Scientist: What is the starting design, and how does it sit on its target, a MIP18 family-like domain-containing protein?

Target: MGRKHVALQRRVARVLAGWNDPHDTKPYPQLDIVQQVDIAEDGEVNLTVKPARPHCPCCLLDLDALRKRLLEVKGVSFVQINVVDIPAAPRWTRAVNR

Starting antibody Fv: VH: EVQLVQSGAEVKKPGASVKVSCKASGYWFTKQTIHWVRQAPGQGLEWIGGIAARLDWKVYRRKFQGRVTMTADTSTSTVYMELSSLRSEDTAVYYCARENYYDAFDVWGQGTLVTVSS VL: DVQVTQSPSSLSASVGDRVTITCRSSQSLLSNKGKNDLSWYLHKPGKAPQLLIYEASNRASGVPDRFSGSGSGTDFTLTISSLQPEDFATYYCMQSADADPTFGQGTKVEIK

Modelled complex:
Amino acid sequence: MGRKHVALQRRVARVLAGWNDPHDTKPYPQLDIVQQVDIAEDGEVNLTVKPARPHCPCCLLDLDALRKRLLEVKGVSFVQINVVDIPAAPRWTRAVNR
Amino acid sequence: EVQLVQSGAEVKKPGASVKVSCKASGYWFTKQTIHWVRQAPGQGLEWIGGIAARLDWKVYRRKFQGRVTMTADTSTSTVYMELSSLRSEDTAVYYCARENYYDAFDVWGQGTLVTVSS
Amino acid sequence: DVQVTQSPSSLSASVGDRVTITCRSSQSLLSNKGKNDLSWYLHKPGKAPQLLIYEASNRASGVPDRFSGSGSGTDFTLTISSLQPEDFATYYCMQSADADPTFGQGTKVEIK
Repeated sequence: MGRKHVALQRRVARVLAGWNDPHDTKPYPQLDIVQQVDIAEDGEVNLTVKPARPHCPCCLLDLDALRKRLLEVKGVSFVQINVVDIPAAPRWTRAVNR
Repeated sequence: EVQLVQSGAEVKKPGASVKVSCKASGYWFTKQTIHWVRQAPGQGLEWIGGIAARLDWKVYRRKFQGRVTMTADTSTSTVYMELSSLRSEDTAVYYCARENYYDAFDVWGQGTLVTVSS
Repeated sequence: DVQVTQSPSSLSASVGDRVTITCRSSQSLLSNKGKNDLSWYLHKPGKAPQLLIYEASNRASGVPDRFSGSGSGTDFTLTISSLQPEDFATYYCMQSADADPTFGQGTKVEIK
């Protein structure tokens, strides 16, 4: 693992550590929303999430905001958010990544 | 406003451990990391490691791997750096610092002198 | 490992002089967002370090405009346009492009 890749992981982790759910004051990792984080050496970020409230439009909108924020991170080239473990997961995944 | 206040000076024998605290006030619930930097007498600044308190995510400079532990208590907004197996070369002023969004250290603690002597 | 090296190690200057300090990185510090991961710090004995410049050229809040940073890639410069008595200090550059931020060895500026 290259040192630039480790720095990229630190920057992504910093964003996630401070990213609070819109209905809860706790960050996504404390709410078990973040299931998997895959960060490639070329800056591709694949984030797997399980939304806390599967029917809430503001939670979907918040995931879109998170994707845009991660795209601003130094070293990040691409961000995909994979929504899992809810009935509408395929639809949410398509919507967030447009 | 953000302030970092560190614990007081320590005098230790070789082989002992030291635990320095760094209490943040204000804006630490955001996306910021706390880093530790030291300066030995007559030497420059040396980065030791960093911690993202909310995730208990940590990185240590390789030179310190195995001797340093960084922890956080989010209820008191305090981070800790513990350095074990102290040597005389570890005599230094230890600073905590906040990393901002631009990857620079914009807020620094006042420093903690750690003296390791026989 | 990314290394940064400062020049000179020390200098003496008079109040009102223009002072230039250089920092050279072993690897490019320019990110894919077009920003250089280099910062400059002022450090006086018995005081905490103070951030002067971030992203190579941006002045931190409260820093006098006589301080400026320039450069890109591997070569960077801190300039003090008119040295003041309170500018007697050691100056450090720091790279933050990789996992281990590293500081230059420092440049001590002494007032004649």

Colleague: The structures and outcomes are all computed, and none has experimental confirmation. Numbering is sequential along each chain, and antibody residues are marked heavy or light.

The Fv covers a basic, largely helical surface. Heavy E99 forms salt bridges with target R10 and R14, and heavy D103 with target R11, R14 and K74. Light D37 also pairs with target R11 and K74, while light D1, D98 and D100 surround target R3. Heavy L55 rests against target A13 and A17, and light N32 and K33 hydrogen-bond to the backbone around target V76.

Scientist: What happens with heavy W to D at position 28 and Y to E at position 101?

Colleague: Predicted binding is improved, and this variant becomes the parent sequence. Heavy position 28 has no stable contact either way. Heavy Y101 grazes target R14 and R69, and the glutamate grazes only R14. Added negative charge may suit this basic surface, but the direct contacts explain little.

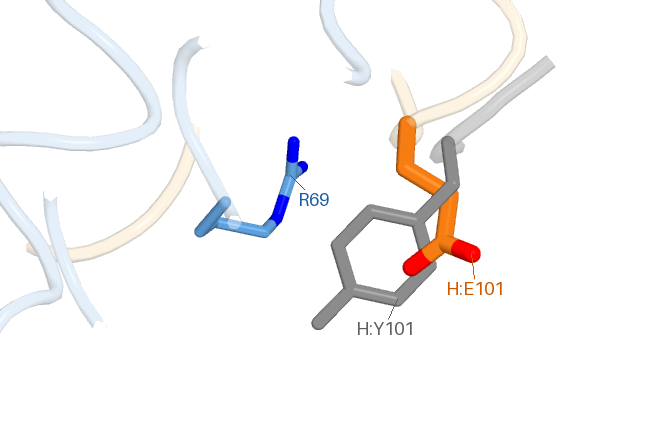
Heavy Y to E at position 101 is shown with target R69, with the old side chain gray, the new one orange and target residues blue. Dashes in these pictures mark polar contacts in a single prediction; the description keeps to bonds found in a majority of the models.

Scientist: And heavy T to F at position 30 with D to W at position 103?

Colleague: Predicted affinity decreases sharply. In the parent sequence, heavy T30 only brushes target A17, but heavy D103 pairs with target R10, R11, R14 and K74. The variant cannot be placed reliably, so blaming the lost charge is an inference.

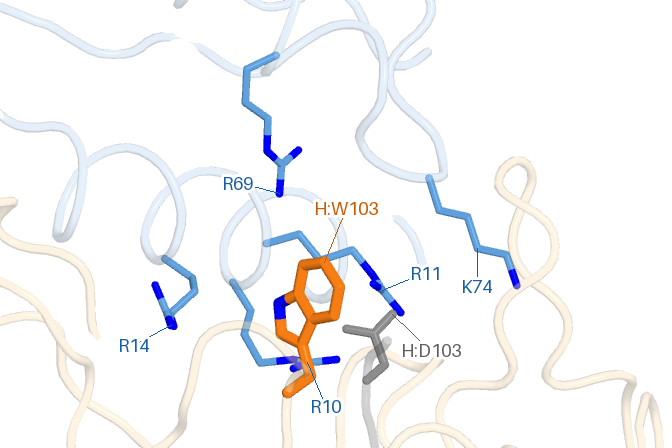
Heavy D to W at position 103 is shown with target R10, R11, R14 and K74.

Scientist: What about heavy A to L at position 52 and W to R at position 57?

Colleague: The calculation strongly favors them, and both carry forward. In CDR-H2, heavy A52 has no lasting contact, whereas leucine reaches target A13 and A17, plausibly filling a small hydrophobic space. Heavy R57 lies against target R10 as the tryptophan does, and adds a hydrogen bond to the target V6 backbone. Either swap could supply the gain.

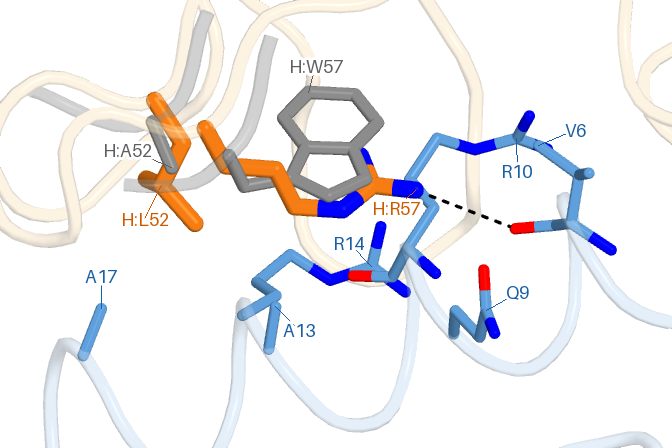
Heavy A to L at position 52 and W to R at position 57 appear with target V6, R10, A13 and A17.

Scientist: How does heavy L to W at position 52 fare with L to V at position 55?

Colleague: Predicted binding is greatly reduced. Both leucines cover target A13 and A17, and the variant has no dependable placement. Tryptophan may crowd that patch, or valine may fall short of it.

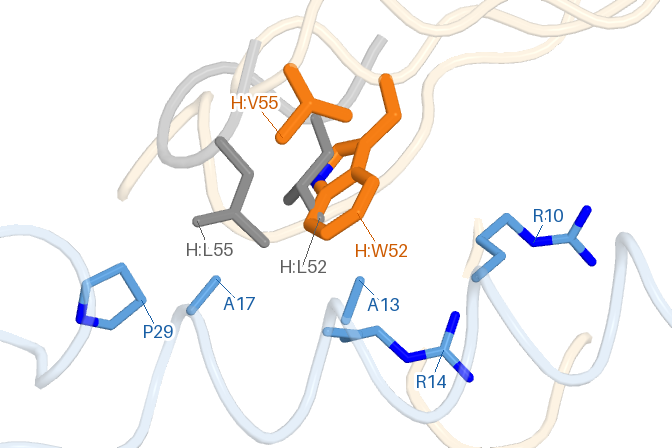
Heavy L to W at position 52 and L to V at position 55 appear with target A13, A17 and P29.

Scientist: And heavy L to F at position 52 with light D to Q at position 37?

Colleague: This variant is strongly disfavored by the calculation, and its binding mode is uncertain. A ring may fit target A13 and A17 less well than leucine, while neutral glutamine cannot reproduce the salt bridges from light D37 to target R11 and K74.

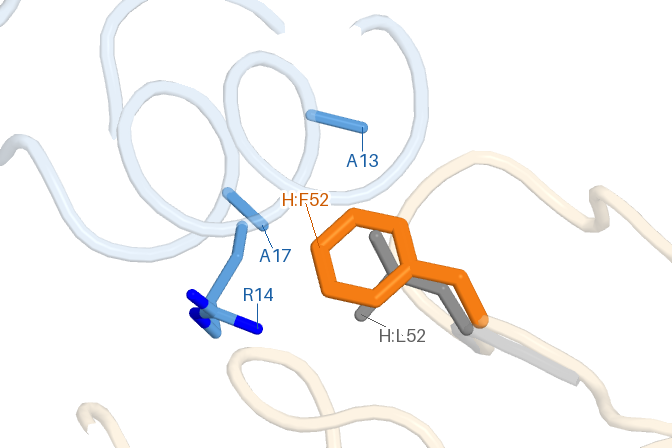
Heavy L to F at position 52 is overlaid on the parent pose with target A13, R14 and A17.

Scientist: What comes of heavy N to D at position 100 and light S to D at position 31?

Colleague: Predicted affinity decreases. Heavy position 100 goes from grazing target R14 to a backbone hydrogen bond with it. Light position 31 touches target K74 either way, but light D37 loses its packing there. The contacts leave the decline largely unexplained, though extra acid evidently does not always help.

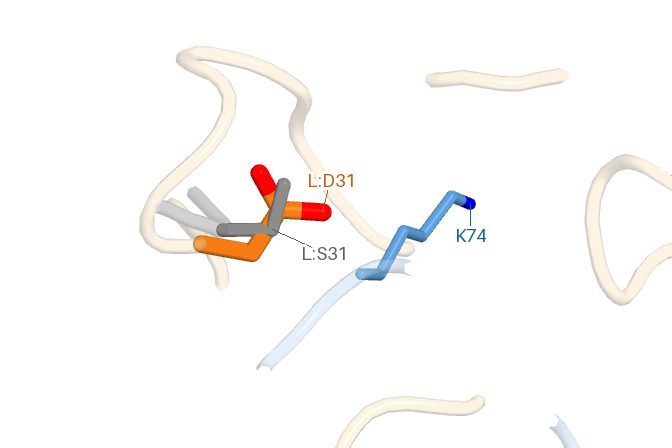
Light S to D at position 31 is shown with target K74.

Scientist: How about heavy R to Y at position 57 and light K to D at position 35?

Colleague: Predicted binding is reduced. The tyrosine lies against target R10 and A13 but lacks arginine's hydrogen bond to target V6, and light S96 loses its backbone bond to target R10. Those losses may matter, since light position 35 just skims target K74 before and after.

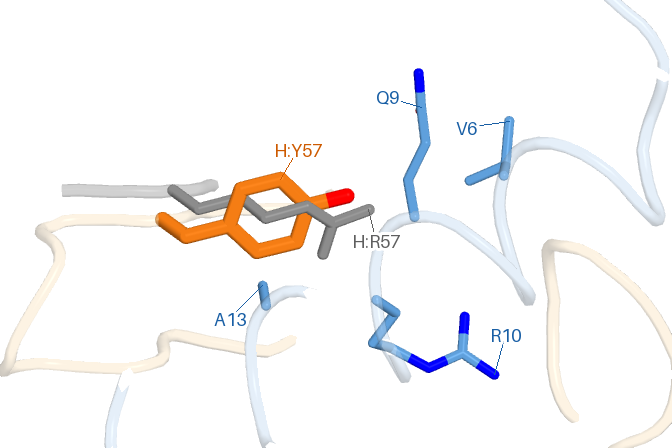
Heavy R to Y at position 57 is shown with target V6, R10 and A13.

Scientist: And light K to E at position 35 with P to F at position 101?

Colleague: Predicted affinity increases markedly, and both swaps join the parent sequence. Light P101 hardly reaches target R10, whereas phenylalanine settles against it, a pairing that suits an aromatic ring and arginine. Heavy E99 loses its salt bridge to target R10 but gains packing against R14. Light E35 still only skims target K74, though reversing the charge may ease repulsion. The two contributions cannot be separated.

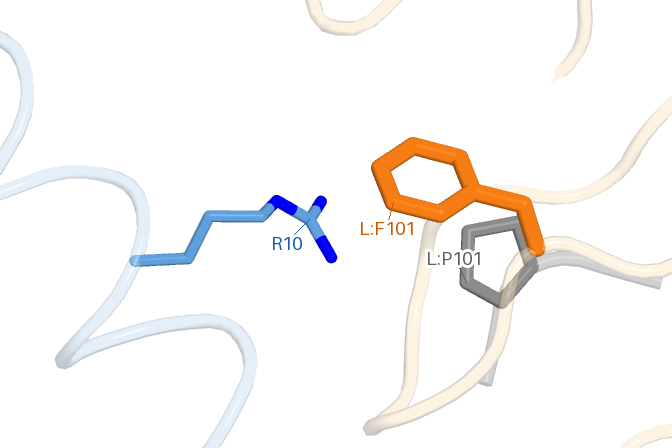
Light P to F at position 101 is shown with target R10.

Scientist: What about heavy R to K at position 54 and light N to V at position 32?

Colleague: The calculation strongly disfavors the pair. Lysine stays against target A17 and P27 but drops arginine's bond to the A17 backbone. Valine loses asparagine's bonds to the backbone of target G75 and V76, and light K33 lets go of target V76 too. The missing hydrogen bonds are a likely cause.

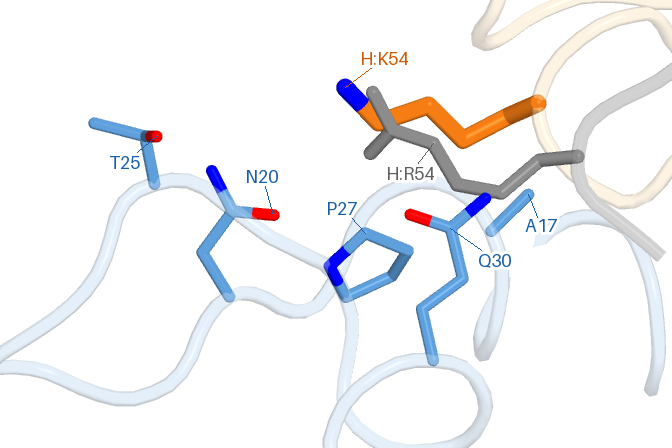
Heavy R to K at position 54 is shown with target A17, N20 and P27.

Scientist: And heavy R to Y at position 57 with D to L at position 103?

Colleague: Predicted binding falls steeply, and no trustworthy complex emerges. Heavy R57 leans on target R10 in the parent sequence, but the larger cost probably comes from replacing heavy D103 with an uncharged side chain amid basic residues.

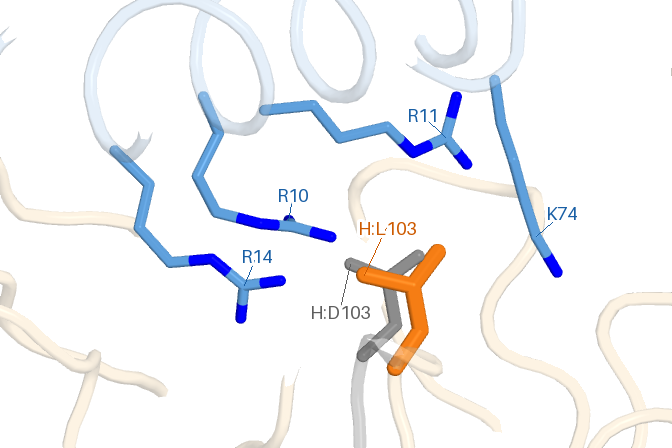
Heavy D to L at position 103 is shown with target R10, R11, R14 and K74.

Scientist: How does heavy D to Q at position 103 do with light N to V at position 32?

Colleague: There is a large decrease in predicted affinity, with the new contacts unresolved. Glutamine is polar but lacks the charge for aspartate's salt bridges. Valine's side chain cannot hydrogen-bond to target G75 and V76, so both swaps may contribute.

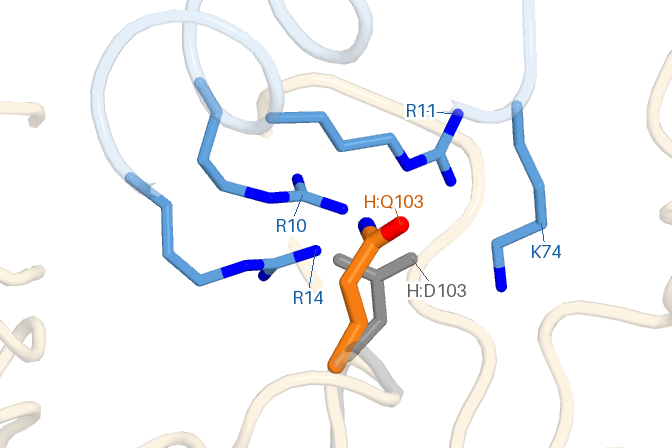
Heavy D to Q at position 103 is overlaid on the parent pose with target R10, R11, R14 and K74.

Scientist: What about light A to I at position 97 and D to W at position 100?

Colleague: Predicted binding is much reduced. Light position 97 stays at the fringe of target K4, A7 and R11. Light W100 touches target R3 where aspartate makes a salt bridge, and light S96 loses its backbone bond to target R10. Bulk seems a poor substitute for charge here.

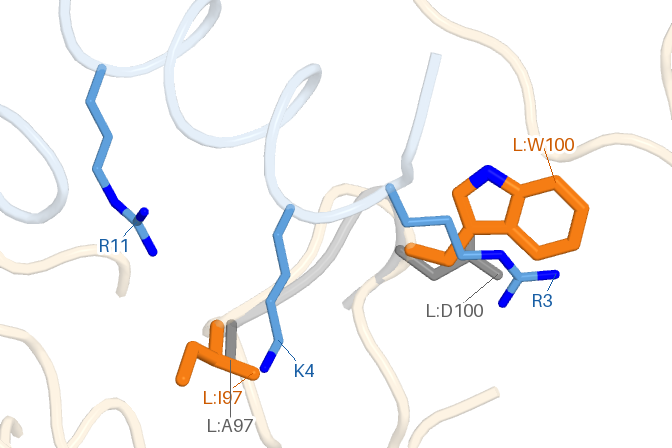
Light A to I at position 97 and D to W at position 100 appear with target R3, K4 and R11.

Scientist: And heavy E to F at position 99 with Y to R at position 102?

Colleague: The variant is heavily disfavored by the calculation and has no reliable docking. Heavy E99 lies against target R10 and R14 and pairs with the latter's charge, which phenylalanine cannot do. Heavy Y102 brushes target K74, so arginine there may add repulsion.

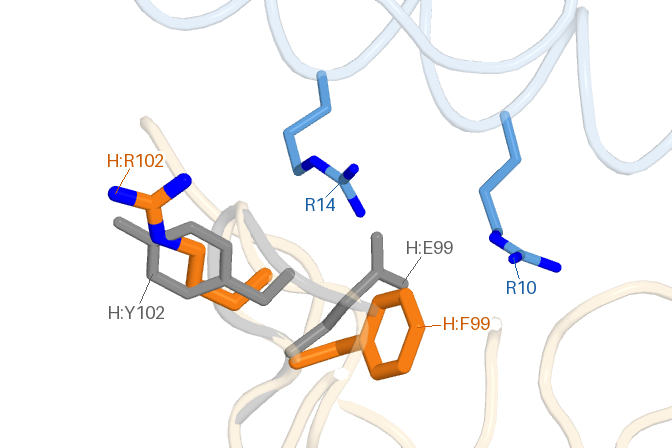
Heavy E to F at position 99 and Y to R at position 102 are overlaid on the parent pose with target R10 and R14.

Scientist: What happens with heavy K to T at position 31 and D to W at position 103?

Colleague: Predicted affinity drops substantially. Heavy K31 touches target G18 in the parent sequence, and the variant's contacts cannot be established. Every variant that replaces heavy D103 fares this way, which implicates its salt bridges, although each carries a second swap.

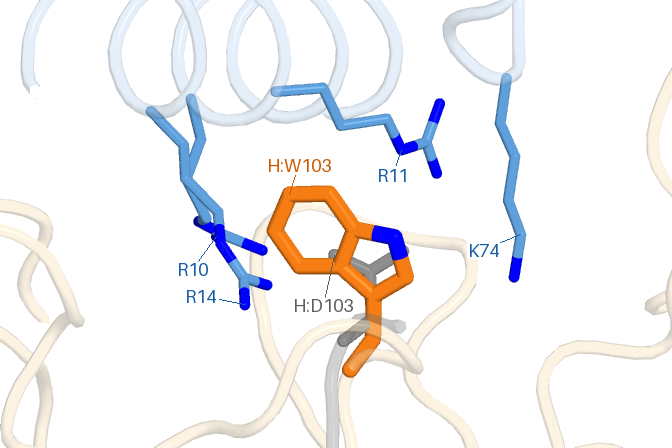
Heavy D to W at position 103 appears with target R10, R11, R14 and K74.

Scientist: And heavy R to H at position 54 with light A to Y at position 99?

Colleague: Predicted binding is reduced. Histidine keeps contact with target A17 and P27 and adds Q30, but loses the bond to the A17 backbone. Light Y99 repeats alanine's contacts with target R3 and V6. The lost bond may outweigh gains elsewhere, including a hydrogen bond from heavy K31 to target N20.

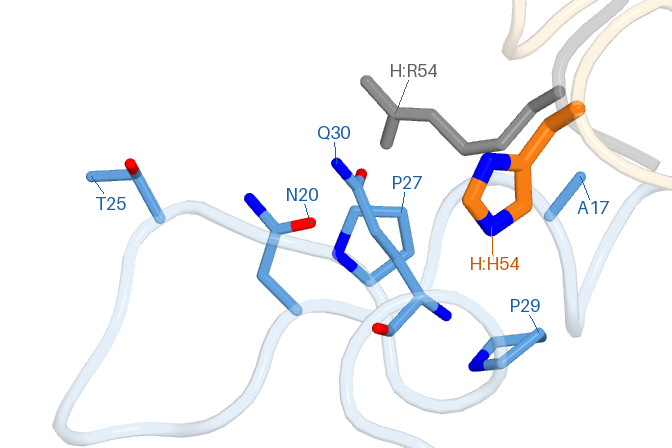
Heavy R to H at position 54 is shown with target A17, N20, P27 and Q30.

Scientist: Which design ranks best overall?

Colleague: It is the one carrying heavy D28, L52, R57 and E101 with light E35 and F101. Its predicted binding is far better than the starting design's, and its interface is modelled with confidence.

Its sequence: VH: EVQLVQSGAEVKKPGASVKVSCKASGYDFTKQTIHWVRQAPGQGLEWIGGILARLDRKVYRRKFQGRVTMTADTSTSTVYMELSSLRSEDTAVYYCARENEYDAFDVWGQGTLVTVSS VL: DVQVTQSPSSLSASVGDRVTITCRSSQSLLSNKGENDLSWYLHKPGKAPQLLIYEASNRASGVPDRFSGSGSGTDFTLTISSLQPEDFATYYCMQSADADFTFGQGTKVEIK

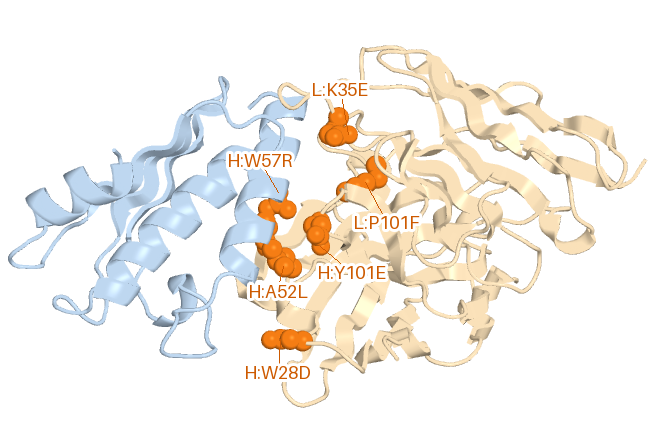
The whole complex shows the target in pale blue, the binder in pale orange and side chains that differ from the start as orange spheres.

Scientist: So what does this target want from a binder?

Colleague: The predictions favor well-placed acids: heavy D103 and E99 and light D37 facing the cluster of target R10, R11, R14 and K74, and light D100 facing target R3. They also favor leucines at heavy 52 and 55 over target A13 and A17, an aromatic ring at light 101 and arginine at heavy 57 against target R10, and side chains that hydrogen-bond to the target backbone, such as heavy R54 and light N32.

They argue against neutralizing those acids, putting large rings at heavy 52, giving up the backbone bonds, or adding negative charge indiscriminately. Because the swaps come in pairs, each preference at a single position remains an inference.